# Fitting a Nanobody to a Winged Helix Protein

Let's begin with an aspartate. It sits on a helix of our target, a negative charge with an isoleucine and a leucine just one turn away. The target is a winged helix DNA-binding domain-containing protein from Alphaproteobacteria, and our binder is a nanobody of 115 residues.

Here is the target: MVSDMTEEQPDRIIHQPVRTRIMAALFPLDPGAMLEFRDLKILTGASDGNLGGHITALEKARYIEVIKDFKAKRPRTRLMLSAEGRKAFDAYRTFLRALLDDGG

And here is the starting nanobody: QVQLVESGGGLVQAGGSLRLSCAASGFTVSKYFMAWYRQAPGKEREWVAAIFGDGSITKYADSVKGRFTISRDNAKNTVYLQMNSLKPEDTAVYYCYVSLRTPYWGQGTQVTVSA

A model of the two together, with the target as the first chain:
Amino acid sequence: MVSDMTEEQPDRIIHQPVRTRIMAALFPLDPGAMLEFRDLKILTGASDGNLGGHITALEKARYIEVIKDFKAKRPRTRLMLSAEGRKAFDAYRTFLRALLDDGG
Amino acid sequence: QVQLVESGGGLVQAGGSLRLSCAASGFTVSKYFMAWYRQAPGKEREWVAAIFGDGSITKYADSVKGRFTISRDNAKNTVYLQMNSLKPEDTAVYYCYVSLRTPYWGQGTQVTVSA
Repeated sequence: MVSDMTEEQPDRIIHQPVRTRIMAALFPLDPGAMLEFRDLKILTGASDGNLGGHITALEKARYIEVIKDFKAKRPRTRLMLSAEGRKAFDAYRTFLRALLDDGG
Repeated sequence: QVQLVESGGGLVQAGGSLRLSCAASGFTVSKYFMAWYRQAPGKEREWVAAIFGDGSITKYADSVKGRFTISRDNAKNTVYLQMNSLKPEDTAVYYCYVSLRTPYWGQGTQVTVSA
């Protein structure tokens, strides 16, 4: 298994500026709490298309759950962090801390 | 039960200042994304400012950057919007917002800025 070899490399799905910001925004929330697409636009500063693509990448990795429904006949997209995503972001944070502590 | 109660609105001359408060109950403000929105007559509700995490992340709409400051007092479970250098264009009903499992909105507080 190659899991122990990834300790020295950042999670390639998370290690992208917008996706890191999405994960960082969801991580401190209580389990079951959600953010809407518009909340993430505010937090990331990304355009609609760019943000949508990054959300899809995180969903395919199973790091987030995406709930699409309608409110007052308008589409609504809400996101929450999955258990797998929480574990992955914890590992990513540990990687970053180790990198910074190793200094150069 | 979740409640957001805005206060601090009123009539002020251009160049003046106001501080809006959003007293929250039914959840802990320090854990969630919270924001101020505003709606002028005949216009769509627009985002103004947001605060997230331990308060270290704040964001502002371009139209208010440098003039407005969002903050919170976790002990009072209250979010604030300090509005300085007010302009007539800032006239609107200001709403407090939180995203939990679903979004919640306050009833709004009127801010009127006269020339």

Every structure and binding effect we discuss is inferred by computation, and none is measured.

In the starting model, that aspartate, target D39, meets the nanobody's F33, Y97 and S99. Of the nanobody's binding loops, CDR1 also reaches the target loop around D30, CDR2 rests against helical residues, and CDR3 runs past target M34 and E36. Each round mutates the parent sequence, meaning the best design so far, and is judged against it.

## The hydrophobic patch

Round 1 combines F33L in CDR1 with I57V in CDR2, and the pair is predicted to be very harmful. In the parent sequence, F33 lies against target L35, D39, I42 and L43, while I57 only grazes target L43. The variant cannot be placed reliably on the target, so its contacts are unknown. Losing the broad aromatic ring is a plausible cause, but we cannot separate the mutations. Neither is kept.

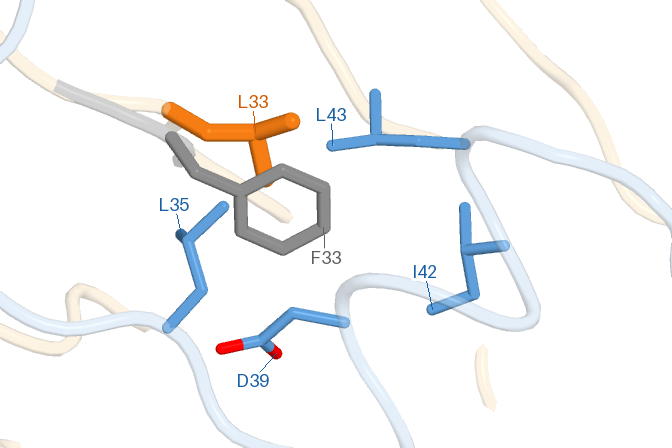
F33L is laid onto the earlier design's pose, with the old side chain gray, the new one orange, and target L35, D39, I42 and L43 blue. Here and below, any dashes link polar atoms that lie close in one sampled model; the text counts only contacts that most of the models share.

## CDR3 and the charged surface

Round 2 makes P103S in CDR3, which is predicted to be helpful. Proline simply rests against target E36. Serine brings a hydroxyl and hydrogen bonds to target E36 and K71, while the neighboring binder T102 gains a hydrogen bond to target R76. A small polar residue seems to suit these charged strands, and S103 joins the parent sequence.

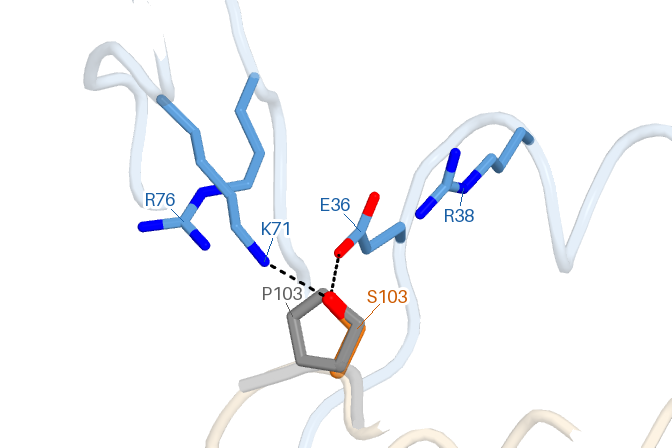
P103S is shown with target E36, R38, K71 and R76.

In round 3, the CDR3 mutation Y97N is predicted to be severely harmful. Tyrosine both leans on target D39 and hydrogen bonds to it, whereas asparagine only brushes target R38. Binder S103 picks up a hydrogen bond to that arginine but loses its bond to target K71, and binder S99 lets go of the target M34 backbone. Asparagine is polar, but apparently too short for this job. Y97 stays.

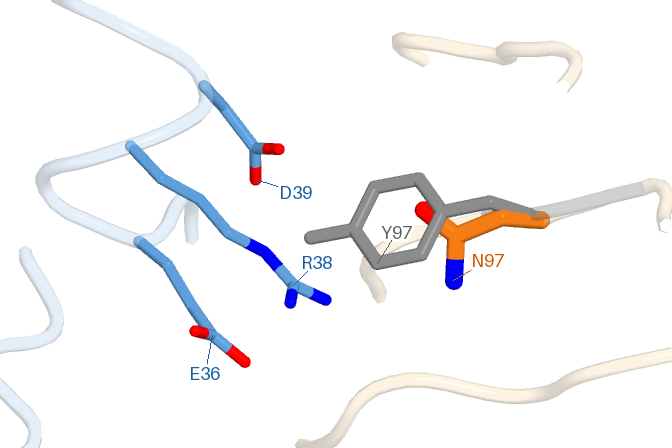
Y97N appears beside target E36, R38 and D39.

Round 4 brings T102D, also in CDR3, and it is predicted to be helpful. Threonine's hydrogen bond to target R76 gives way to salt bridges with target K71 and R76, and binder Y97 now touches target R38 as well. The likely benefit is a negative charge placed between positive ones. We carry D102 forward alongside S103.

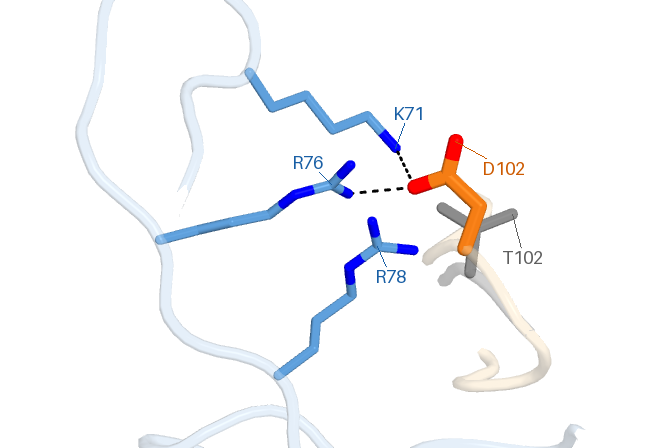
T102D is drawn with target K71, R76 and R78.

For round 5 we have S99V, a CDR3 mutation predicted to be very harmful. Serine hydrogen bonds to target D39 and to the backbone of target M34. Valine has no hydroxyl and merely sits against that methionine. Elsewhere, binder K31 loses its salt bridge with target D30, and binder Y97 leaves target R38. This position appears to need a polar link, so we retain serine.

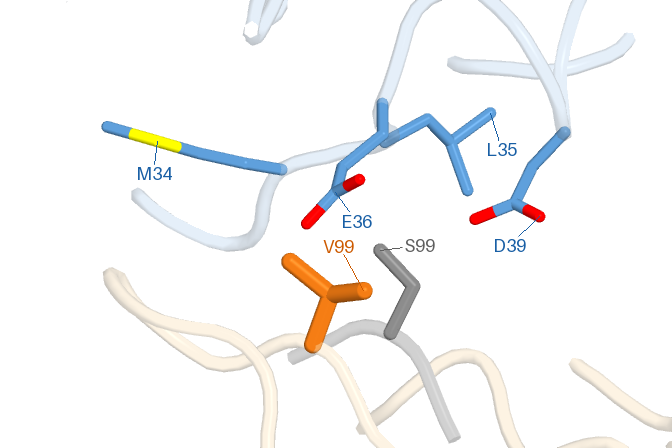
S99V is shown among target M34, L35, E36 and D39.

Next door, round 6 makes L100I, which is predicted to be harmless, with no real change either way. Both residues form a backbone-to-backbone hydrogen bond with target M34. That bond does not use the side chain, which may explain the indifference. The parent sequence keeps its leucine.

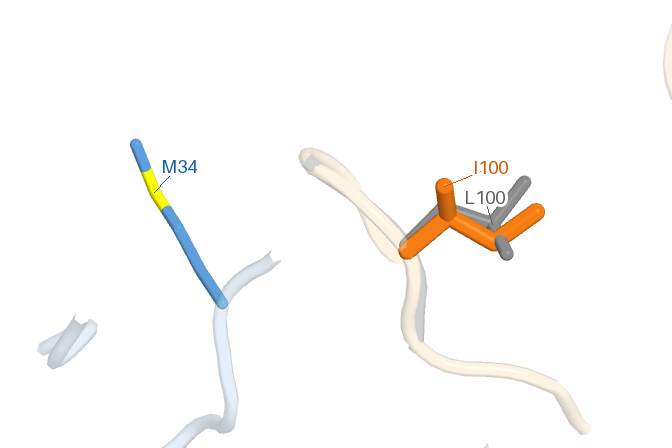
L100I appears next to target M34.

## CDR2 and the backbone contact in CDR3

Round 7 pairs F52V in CDR2 with L100I, and together they are predicted to be helpful. Phenylalanine contacts target A25, L29 and L43; valine keeps the leucines and trades A25 for target P28. Binder I100 preserves the backbone bond to target M34. Meanwhile, in CDR1, K31 gains a backbone-to-backbone hydrogen bond with target D30, and Y32 settles against the same aspartate.

Since L100I alone makes little difference to this same parent sequence, F52V probably supplies the gain. Perhaps the smaller side chain lets CDR1 fit more closely against the target loop. Both mutations are carried forward.

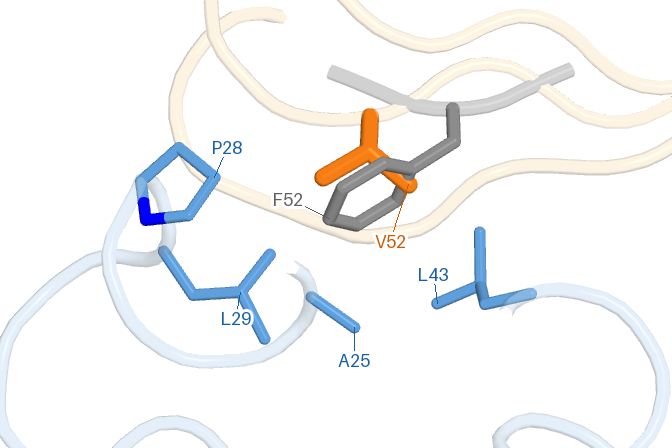
F52V is drawn with target A25, P28, L29 and L43.

## CDR3 along the target's loop and strands

In round 8, S99D and I100S together are predicted to be harmful. Binder S100 keeps the backbone bond to target M34. Binder D99 gives up serine's bonds to target M34 and D39, instead touching target L35 and hydrogen bonding to the target E36 backbone. It also puts a negative charge near target E36 and D39.

There are compensations: the nanobody's framework Y37 gains a hydrogen bond to target D39, and its D102 is no longer close to the like charge of target E36. Repulsion at position 99 may outweigh these, though the pair does not isolate it. We keep neither mutation.

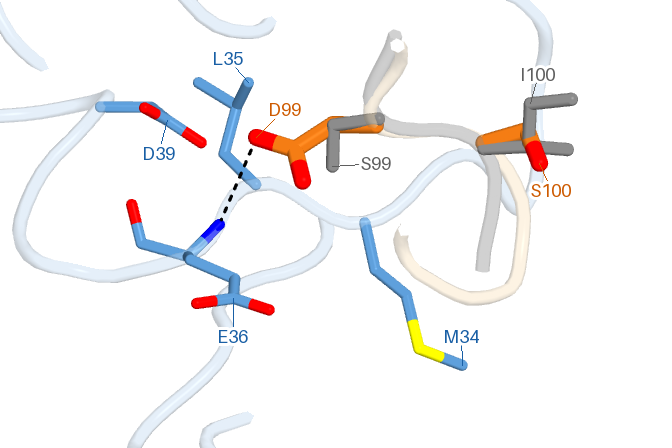
S99D and I100S are shown with target M34, L35, E36 and D39.

Round 9 tries I100M, predicted to be harmless but no improvement. The backbone bond to target M34 survives again, so leucine, isoleucine and methionine look roughly interchangeable here. I100 remains in the parent sequence.

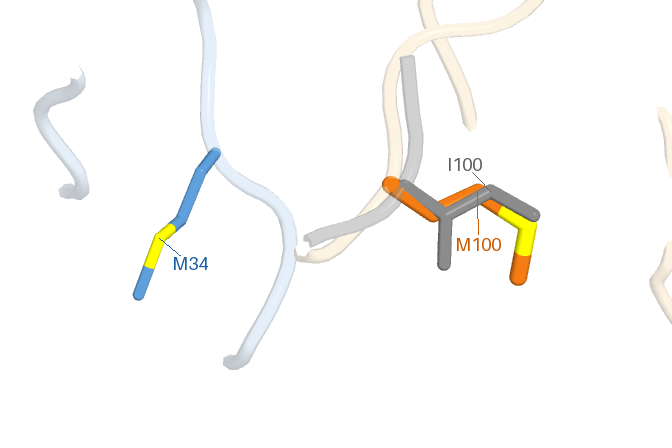
I100M appears alongside target M34.

S103G, in round 10, is predicted to be harmful. Serine hydrogen bonds to target E36 and K71, while glycine makes only glancing contact with that lysine. Binder D102 gains a backbone hydrogen bond to target K71 and a salt bridge with target R78, but binder Y97 loses its hold on target D39, and binder V52 parts from target L29. Removing the hydroxyl and adding flexibility may unsettle the wider interface. Serine stays.

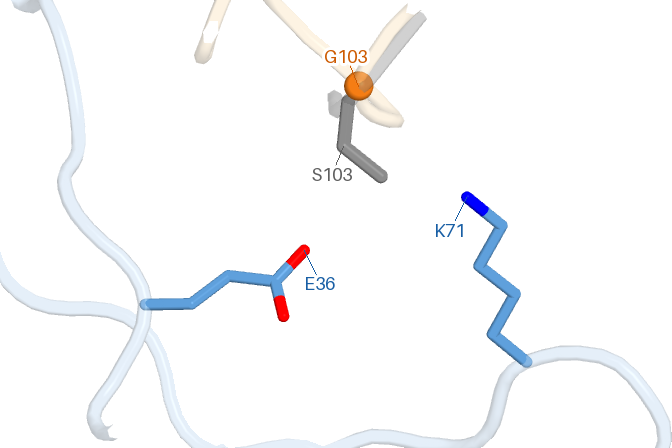
S103G is drawn beside target E36 and K71.

## CDR1 and the acidic loop

Round 11 takes us to CDR1 with Y32E, which is predicted to be harmful. Tyrosine hydrogen bonds to target D30 and lies against both D30 and target A33. Glutamate loses these contacts and brings its own negative charge near that aspartate. Binder F33 also slips off target I42, and binder V52 off target P28. Lost packing and repulsion could both contribute, and the mutation is dropped.

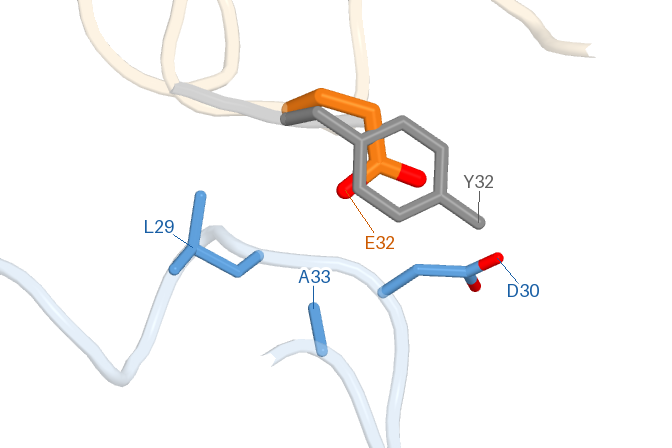
Y32E is shown with target L29, D30 and A33.

Round 12 combines K31T with Y32R, a pairing predicted to be harmful. Threonine keeps lysine's backbone bond and packing with target D30 and adds a hydrogen bond. Arginine rests against that same aspartate and forms a salt bridge with it. This all sounds attractive, so the contacts do not readily explain the result, although tyrosine's contact with target A33 is gone. The parent sequence stands.

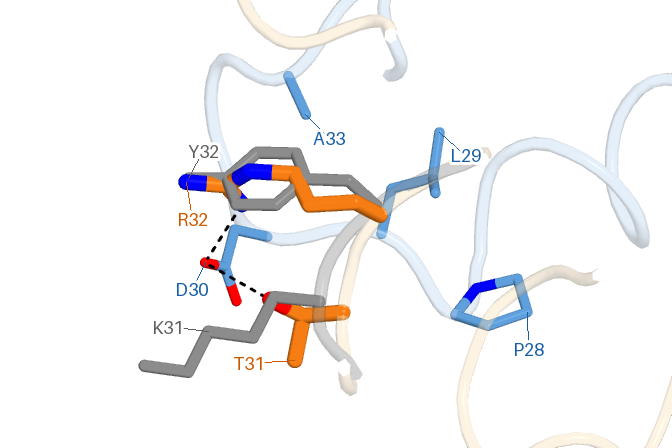
K31T and Y32R appear with target P28, L29, D30 and A33.

In round 13, K31W and F33H are jointly predicted to be severely harmful. Tryptophan maintains lysine's contacts with target D30. Histidine still meets target L35, D39 and L43, but misses target I42. Binder I57 gains contact with target A25, while binder S103 loses its hydrogen bond to target E36. A smaller, more polar ring may cover the hydrophobic patch poorly, but the bulky tryptophan could share the blame. Both are discarded.

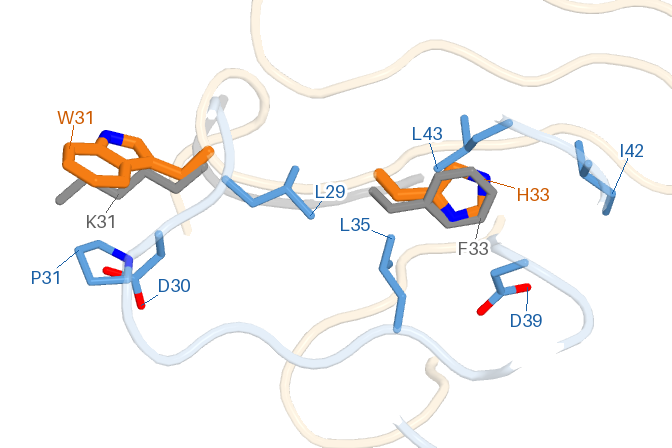
K31W and F33H are drawn with target residues including D30, L35, D39, I42 and L43.

Round 14 makes Y32D, and this is predicted to be harmful. The short aspartate loses tyrosine's contacts with target D30 and A33 and scarcely reaches target L29. Binder K31 loses its backbone bond to target D30, and binder V52 its contact with target P28. Aspartate seems unable to fill the space the ring leaves, so Y32 stays.

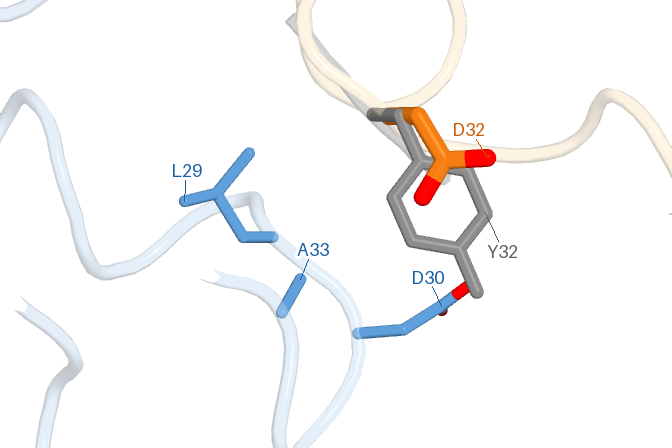
Y32D is shown near target L29, D30 and A33.

Y32R on its own, in round 15, is predicted to be harmful too. Arginine again packs against target D30 and forms a salt bridge there, without tyrosine's contact to target A33. So the setback in round 12 does not require K31T. Because both positive and negative replacements fall short, I infer that tyrosine's shape and packing matter more than charge pairing. The parent sequence is unchanged.

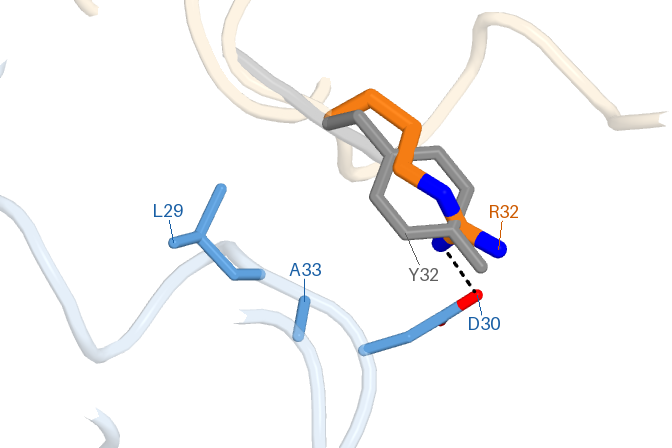
Y32R appears beside target L29, D30 and A33.

## The polar side chains of CDR3

Round 16 joins S99G with D102I, and the combination is predicted to be very harmful. Glycine forfeits serine's hydrogen bonds to target M34 and D39. Isoleucine removes the like charge near target E36, but also the salt bridges with target K71 and R76, and it only skims target R76 and R78. Binder S103 loses a hydrogen bond to target K71, and binder V52 leaves target P28. Stripping away polar contacts probably accounts for the damage, though we cannot divide it between the mutations. Neither is kept.

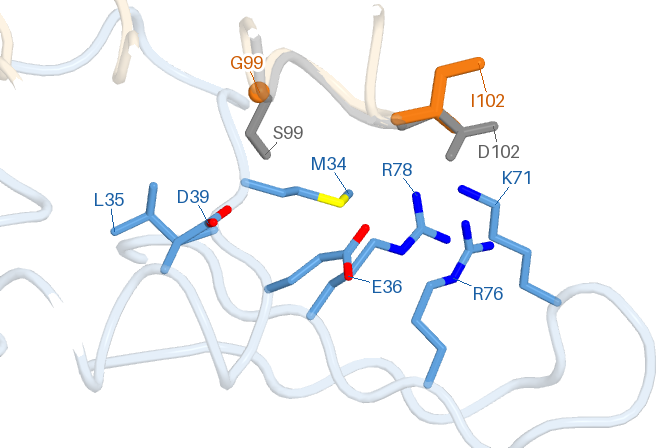
S99G and D102I are shown with target residues including M34, E36, D39, K71, R76 and R78.

## The whole interface

The best design is the one from round 7. It carries F52V, L100I, T102D and P103S, and it is predicted to be a far better binder than our starting nanobody.

Here is its sequence: QVQLVESGGGLVQAGGSLRLSCAASGFTVSKYFMAWYRQAPGKEREWVAAIVGDGSITKYADSVKGRFTISRDNAKNTVYLQMNSLKPEDTAVYYCYVSIRDSYWGQGTQVTVSA

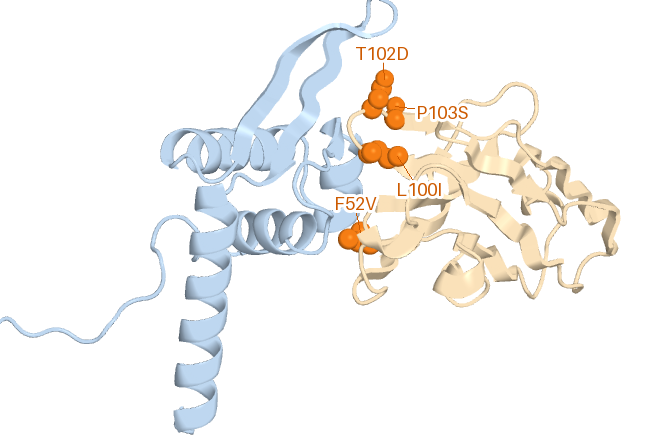
The final complex shows the target in pale blue and the binder in pale orange, with the side chains of F52V, L100I, T102D and P103S as orange spheres.

So what does this target want? At the center, the predictions favor a tyrosine at binder position 97 and a serine at 99, both hydrogen bonding to target D39. They also favor phenylalanine at 33 across target L35, I42 and L43, although that evidence comes only from paired mutations.

Toward the charged strands, they favor aspartate at binder position 102, facing target K71 and R76, and serine at 103, linking target E36 and K71. Toward the target's D30 loop, they prefer tyrosine at 32 and, apparently, a compact hydrophobic valine at 52. Binder position 100 works through its backbone and accepts several hydrophobic side chains.

The predictions argue against shortening the nanobody's Y97, removing the hydroxyls of its S99 or S103, or exchanging its Y32 for a charged residue, even one that makes a salt bridge. More tentatively, they warn against a smaller or more polar side chain at 33, and against an acid at 99, right beside the target aspartate where we began.